Side-chain variants of a minibinder against the archaeal UPF0147 protein LFW35_00483

The binder covers a mostly helical surface in the C-terminal half of LFW35_00483, a UPF0147 protein from Archaea. This surface mixes nonpolar side chains, including a tryptophan and a methionine, with small polar and charged ones. The binder is a 71-residue miniprotein that meets it with two helices. All structures and binding outcomes described here come from computation, and none from experiment.

Target sequence: MDKKMQDIIEMLEIVTGDTSVPKNIRKALTEARDKLKSNDDLPVKVSSAVYSLDSVSEDINMPMHARTQIWTILSALEGIKTE

Starting binder sequence: SRILRPIFNRLVAKYGSLQAAFDVEEELARRGDREAAEAARELERQLETVDRQIIRVRRAQIRVRREEAEQ

This is the structural model for those sequences.
Amino acid sequence: MDKKMQDIIEMLEIVTGDTSVPKNIRKALTEARDKLKSNDDLPVKVSSAVYSLDSVSEDINMPMHARTQIWTILSALEGIKTE
Amino acid sequence: SRILRPIFNRLVAKYGSLQAAFDVEEELARRGDREAAEAARELERQLETVDRQIIRVRRAQIRVRREEAEQ
């Protein structure tokens, strides 16, 4: 498992455990984490995780600190796909 | 596109830096520091501005990717 991938999964686990974050958002984060842990090819699992995160990234009920974490995770995932 | 990704990353880093500063000022404000309370409100306003910028850039990235997939 790539160190960058493990760091991203750890960030997802932190936010999924944050009860101040609404359940629907935590569910989307859990789906993204599970997709990154899957046996799929790297481009497939990264794209799938990004899709799950984008589905909630504009949710008006998201607390500011959760939005910060999601933006950070998306940025890190895009860095894995670069080049 | 290649131009949008560096902009997205820079804005996300800026947002994180502003959030860290806000957390410090908000803690001081809770302890009764009126100058920190004013700073926290200013930082919150800046966070809202950068958040809107990030959303606009992310929407553009998603739109470009969708249009490329439909070609």
């Amino acid at each position: 498992m790539d160190k960058k991938m493990q760091d991203i999964i750890e960030m997802l686990e932190i936010v999924t455990g944050d009860t101040s974050v609404p359940k629907n958002i935590r569910k989307a984060l859990t789906e993204a984490r599970d997709k990154l842990k899957s046996n799929d090819d790297l481009p497939v699992k990264v794209s799938s995780a990004v899709y799950s995160l984008d589905s909630v990234s504009e949710d008006i009920n998201m607390p500011m600190h959760a939005r910060t974490q999601i933006w950070t995770i998306l940025s890190a995932l895009e860095g894995i796909k670069t080049e | 596109s290649r131009i949008l990704r560096p902009i997205f990353n820079r804005l996300v880093a800026k947002y994180g830096s502003l959030q860290a500063a806000f957390d410090v000022e908000e803690e001081l404000a809770r302890r009764g520091d009126r100058e920190a309370a004013e700073a926290a409100r200013e930082l919150e306003r800046q966070l809202e501005t950068v958040d809107r910028q990030i959303i606009r850039v992310r929407r553009a990235q998603i739109r470009v990717r969708r249009e490329e997939a439909e070609q």

In the starting model, binder helix 1 sets F8 and V12 against target W71, while its N9 and Q19 hydrogen-bond to target S75 and T68, respectively. Binder helix 2 adds nonpolar contacts through L47, I54, I55 and I62, and salt bridges through D51, R58, R59 and R65. Each round makes one mutation in the current lead, initially this starting design, and compares the variant with that lead.

In round 1, F8N is predicted to hinder binding. Binder F8 lies against target W71, L74 and S75, whereas the asparagine variant cannot be placed reliably on the target. A small polar amide is probably a poor substitute for a phenyl ring on this largely nonpolar patch.

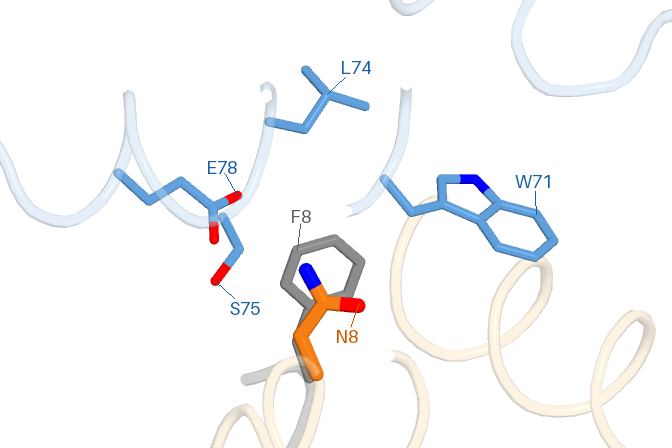
F8N beside target W71, L74, S75 and E78, with the old side chain in gray, the new one in orange and target residues in blue. Dashes in these pictures mark polar contacts in a single prediction; the description keeps to bonds found in a majority of the models.

As a result of F8L in round 2, predicted affinity decreases. Again there is no dependable model of the complex. Leucine keeps the position hydrophobic, so the loss suggests that the size or flat shape of the ring also matters.

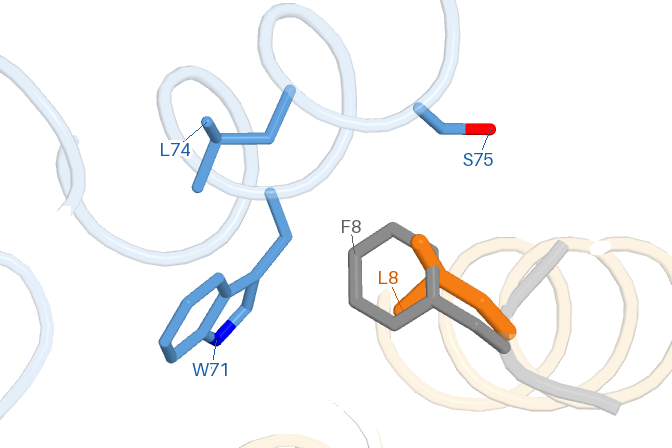
F8L with target W71, L74 and S75.

For binding to the target, F8V in round 3 is computed to be strongly detrimental. The bound arrangement is uncertain, but a short, β-branched valine is unlikely to span the patch that phenylalanine covers, and it is less suited to a helix.

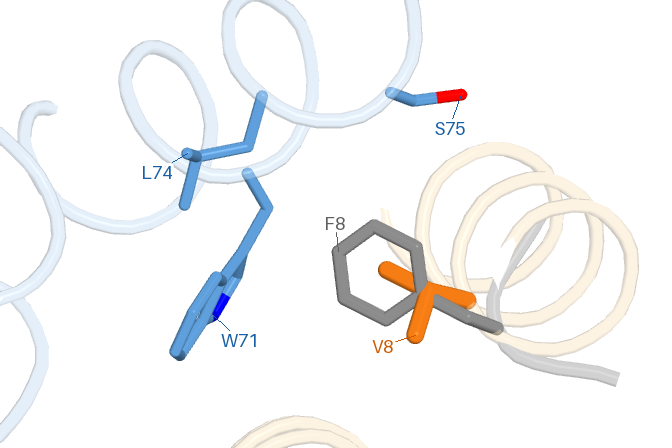
The F8V variant laid onto the earlier design's pose, near target W71, L74 and S75.

Round 4 tests L47R, which seems to hurt modelled binding severely. Binder L47, on helix 2, rests against target M64, and the arginine variant has no well-defined placement. A charged group presumably fits poorly where two nonpolar side chains meet. The starting design remains the current lead.

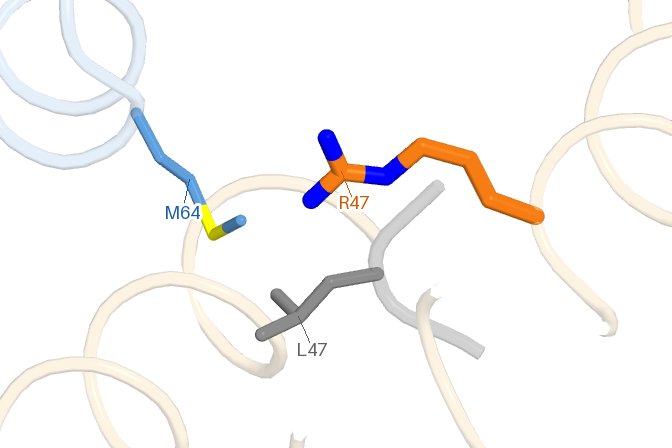
The L47R variant superimposed on the earlier design's pose, near target M64.

Following Q61M in round 5, the binder is expected to bind more tightly. The glutamine, on helix 2, makes no consistent contact with the target, while methionine settles against target E78. Its flexible, nonpolar chain may cover the methylene groups of that glutamate, extending the interface. Q61M is carried forward.

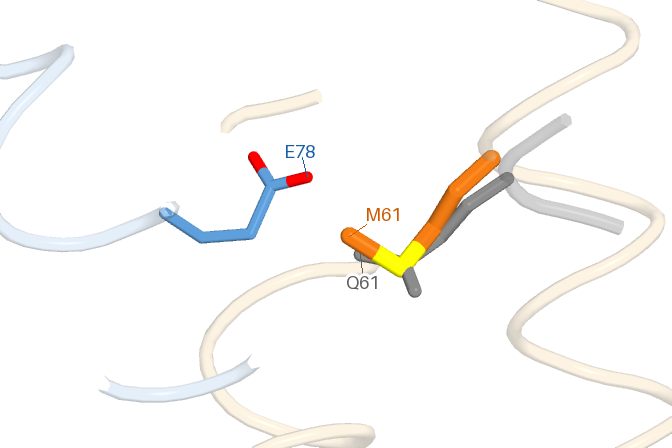
Q61M next to target E78.

In round 6, R58K greatly hinders predicted binding. Binder R58, on helix 2, forms salt bridges with both D54 and E78 of the target. Lysine still touches target D54 but makes neither bridge. Positive charge alone thus appears insufficient, probably because the broad guanidinium group of arginine can link two carboxylates that a single amine cannot.

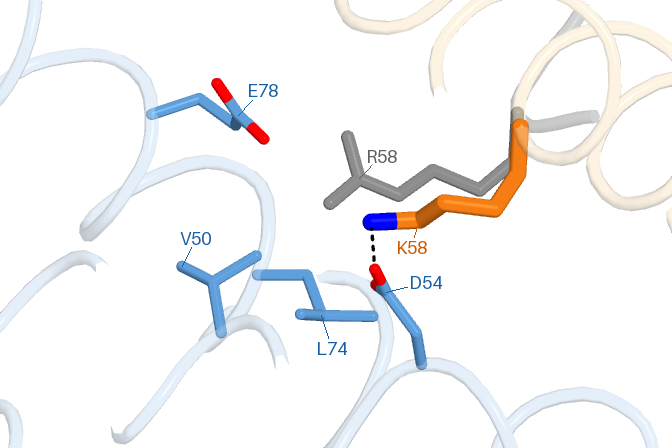
R58K among target V50, D54, L74 and E78.

With R5V in round 7, computed affinity holds. Binder R5, on helix 1, hydrogen-bonds to target T82 and the backbone of target E78, whereas valine only grazes the latter residue. New contacts of binder F8 with target E78 and binder V12 with target S75 may offset the loss. The current lead keeps R5.

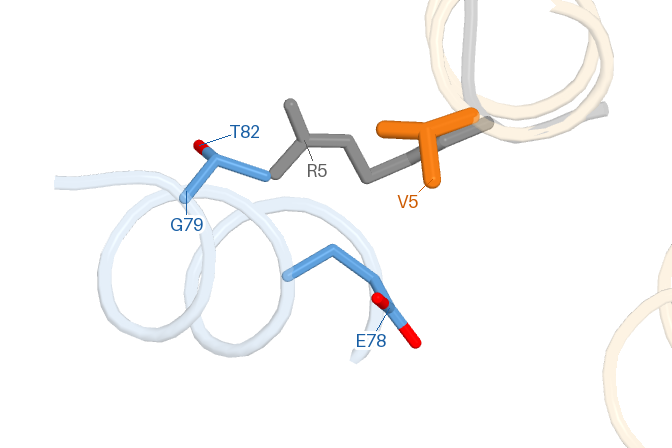
R5V with target E78, G79 and T82.

R58Y, in round 8, is highly detrimental to modelled binding. Tyrosine hydrogen-bonds to target D54 and lies against target W71 and L74, but both salt bridges of the arginine disappear. Other contacts shift too, with binder I62 leaving target D54. As with lysine, loss of the paired bridges is the likely cause, and added aromatic contact does not make up for it.

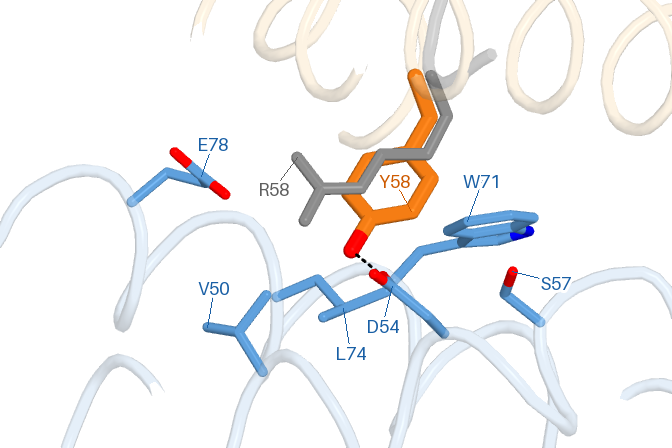
R58Y among target V50, D54, S57, W71, L74 and E78.

Round 9 tests I55K, which seems binding-neutral in the prediction. In the current lead, I55 on helix 2 contacts target E58. Lysine keeps that contact and also reaches target W71, without forming a salt bridge. Its hydrocarbon stem may simply stand in for isoleucine. The mutation is not retained.

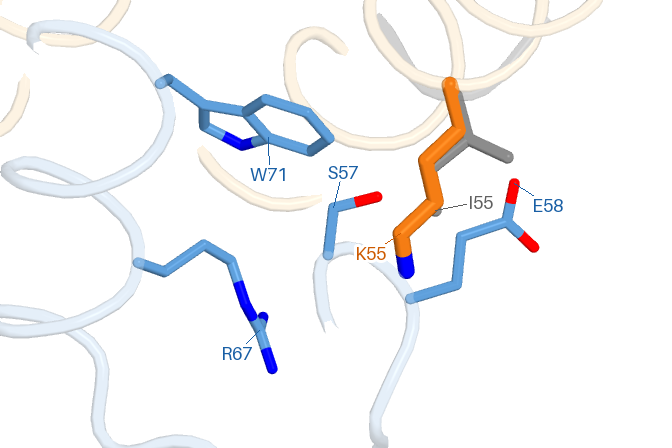
I55K with target S57, E58, R67 and W71.

Following R59E in round 10, the binder is expected to bind less tightly. Binder R59, on helix 2, forms a salt bridge with E58 in a target loop. Glutamate puts a negative charge beside that acid, probably turning attraction into repulsion, and the current lead keeps its arginine.

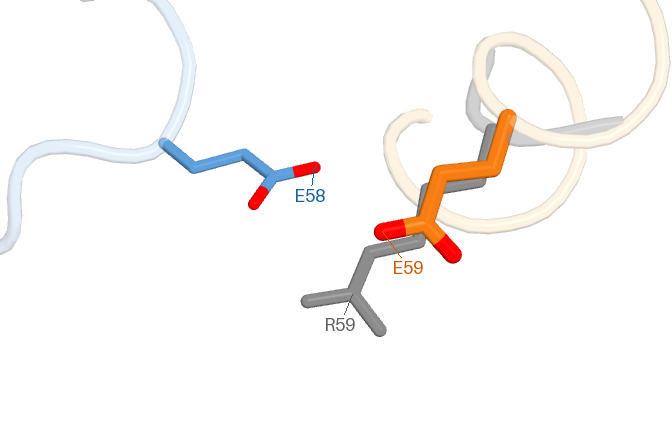
R59E next to target E58.

For this binder, Q19L in round 11 is predicted to be neutral. Leucine at this helix 1 position preserves contact with target M64 but gives up the hydrogen bond to target T68. Binder L47 also loses touch with target M64, and binder R5 loses its bond to target T82. These losses do not explain the unchanged outcome. Q19 stays in the current lead.

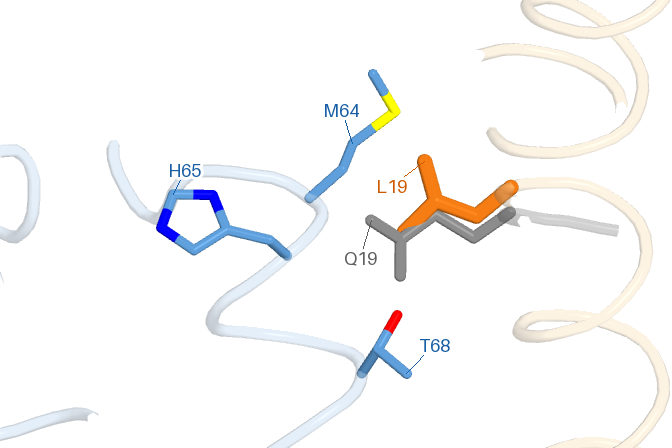
Q19L with target M64, H65 and T68.

As a result of G16V in round 12, predicted affinity increases. Glycine makes only marginal contact with target T68, and valine just brushes target T68 and T72. Elsewhere, binder R5 trades its hydrogen bond to target T82 for a salt bridge with target E78, while binder F8 and V12 gain contacts with target E78 and S75, respectively. The benefit may be indirect, since replacing a flexible glycine could steady helix 1. G16V joins Q61M in the current lead.

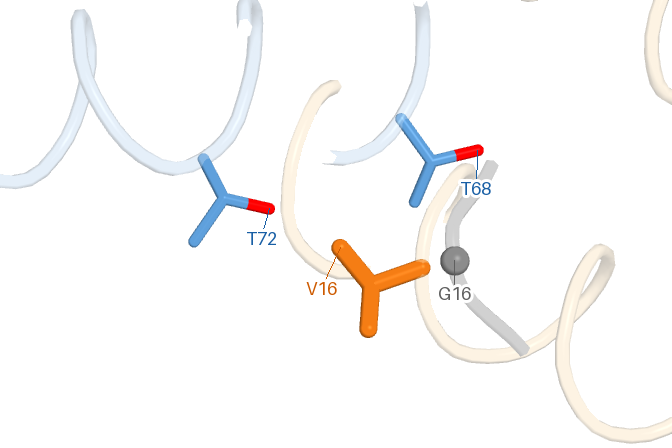
G16V near target T68 and T72.

For binding to the target, R65K in round 13 is computed to be neutral. Lysine maintains the salt bridge from helix 2 to target E78, although binder F8 loses contact with that glutamate. Unlike binder position 58, this site pairs with a single acid, which may be why either basic residue serves. The current lead is unchanged.

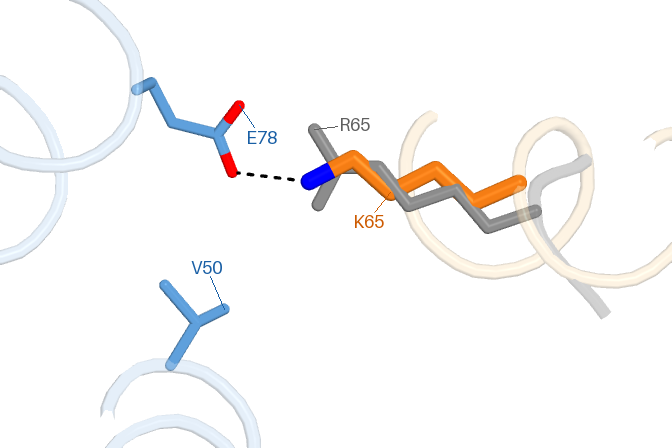
R65K with target V50 and E78.

Round 14 tests Y15M, which seems to help modelled binding greatly. Binder Y15, on helix 1, contacts target R67, T68 and W71, and methionine keeps all of these while adding target M64. Among other shifts, binder R58 gains contact with target W71, binder Q19 moves from target M64 to H65, and binder R5 swaps its salt bridge with target E78 for a backbone hydrogen bond. A slender, flexible chain probably follows this surface better than a rigid ring. Y15M is carried forward.

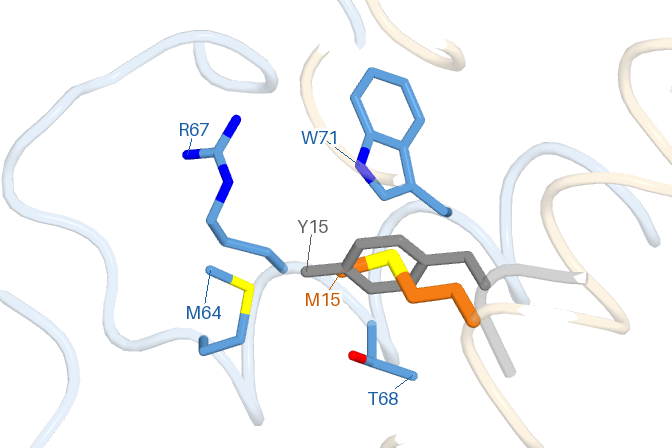
Y15M among target M64, R67, T68 and W71.

Following A21E in round 15, the binder is expected to bind about as tightly as the current lead. Neither alanine nor glutamate at this helix 1 position engages the target consistently, which fits the lack of effect. Alanine is retained.

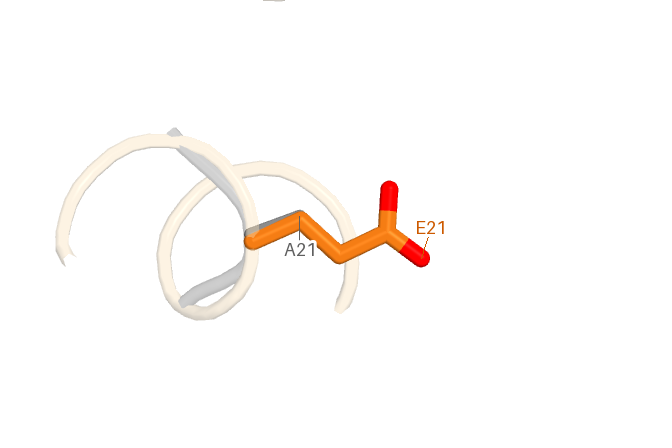
A21E, with no target residue close enough to be drawn.

In round 16, F8W hinders predicted binding. Tryptophan still meets target W71 and S75 but no longer reaches target L74. Binder R58 also loses contact with target W71, and binder R65 comes near the like-charged target K81. Together with the smaller substitutions, this suggests that the site suits the particular dimensions of phenylalanine, which stays in place.

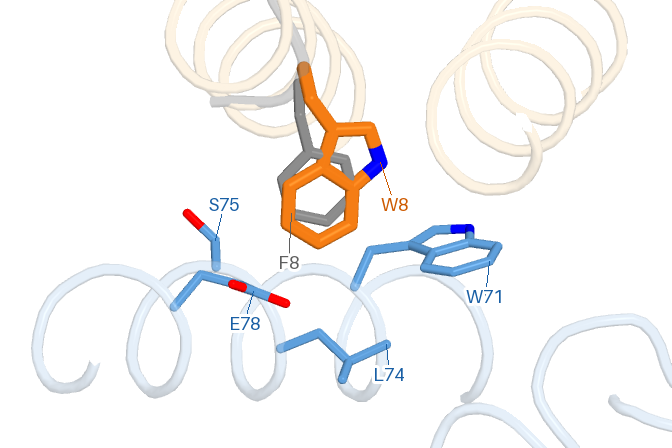
F8W with target W71, L74, S75 and E78.

As a result of M15W in round 17, computed affinity decreases sharply. Tryptophan touches the same target residues as methionine and adds a hydrogen bond to target T68. Although further contacts appear elsewhere, binder D51 loses its close fit against target R67 and its hydrogen bond to target W71. The bulky ring may disturb these neighbors, and both aromatic residues tested here rank well below methionine, which is kept.

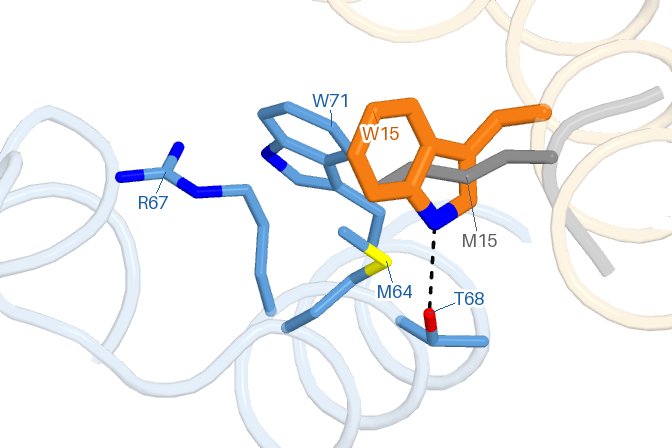
M15W among target M64, R67, T68 and W71.

I62Y, in round 18, is detrimental to predicted binding. Binder I62, on helix 2, sits against target D54, which tyrosine scarcely reaches despite its greater size. Binder R65 again approaches target K81. Looser packing and charge repulsion could both contribute, and the mutation is dropped.

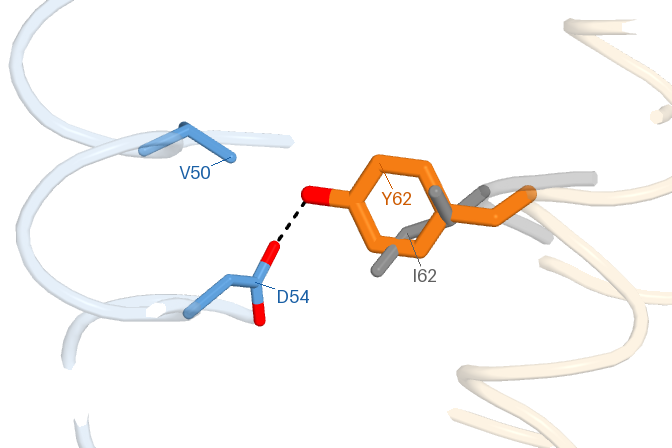
I62Y with target V50 and D54.

Round 19 tests V16L, which seems binding-neutral in the model. Like valine, leucine only skims target T68 and T72. Their equivalence supports the idea that replacing glycine matters more here than the exact shape of the side chain. The current lead keeps V16.

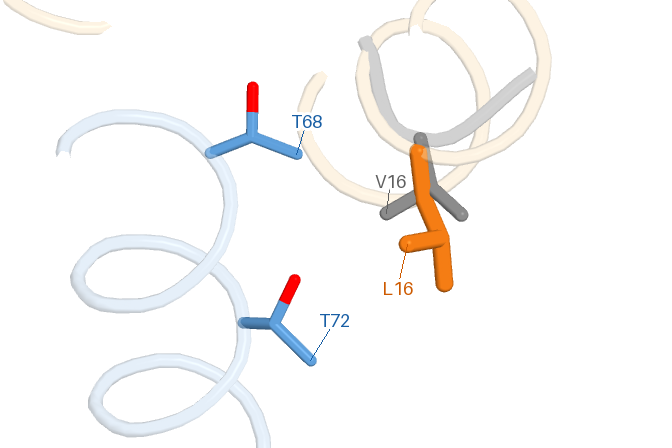
V16L near target T68 and T72.

The highest-ranked design of the series carries Y15M, G16V and Q61M. Its predicted binding is far better than that of the starting design, and its interface is modelled with confidence.

Final binder sequence: SRILRPIFNRLVAKMVSLQAAFDVEEELARRGDREAAEAARELERQLETVDRQIIRVRRAMIRVRREEAEQ

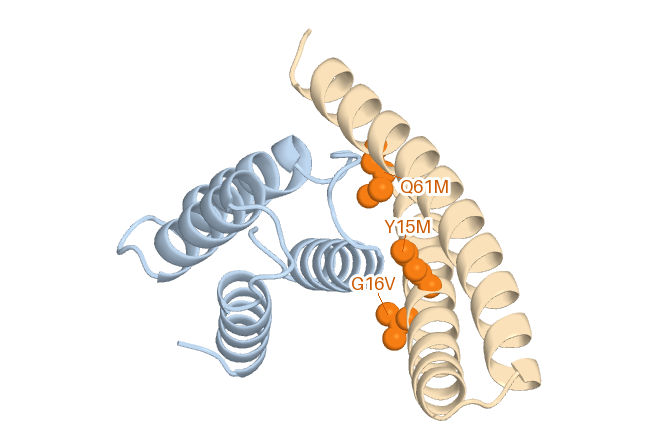
The whole final complex, with the target in pale blue, the binder in pale orange and the side chains that differ from the start as orange spheres.

The predictions favor a binder that fits nonpolar side chains closely around target W71 and meets the nearby acids with basic residues. On binder helix 1, this means phenylalanine at position 8 against target W71, L74 and S75, flexible methionine at 15 reaching from target M64 to W71, and valine or leucine rather than glycine at 16. On binder helix 2, it means leucine at 47 beside target M64, arginine at 58 bridging target D54 and E78, arginine at 59 facing target E58, methionine at 61 against target E78, and isoleucine at 62 against target D54. Binder N9, V12, E48, D51 and I54 also line the modelled interface but are untested.

Binder positions 5, 19, 21, 55 and 65 tolerate the one substitution tried at each. The predictions disfavor smaller residues or tryptophan at binder position 8, large aromatic rings at 15 and 62, arginine at 47, an acid at 59, and replacements at 58 that give up the paired salt bridges, even when they keep the positive charge.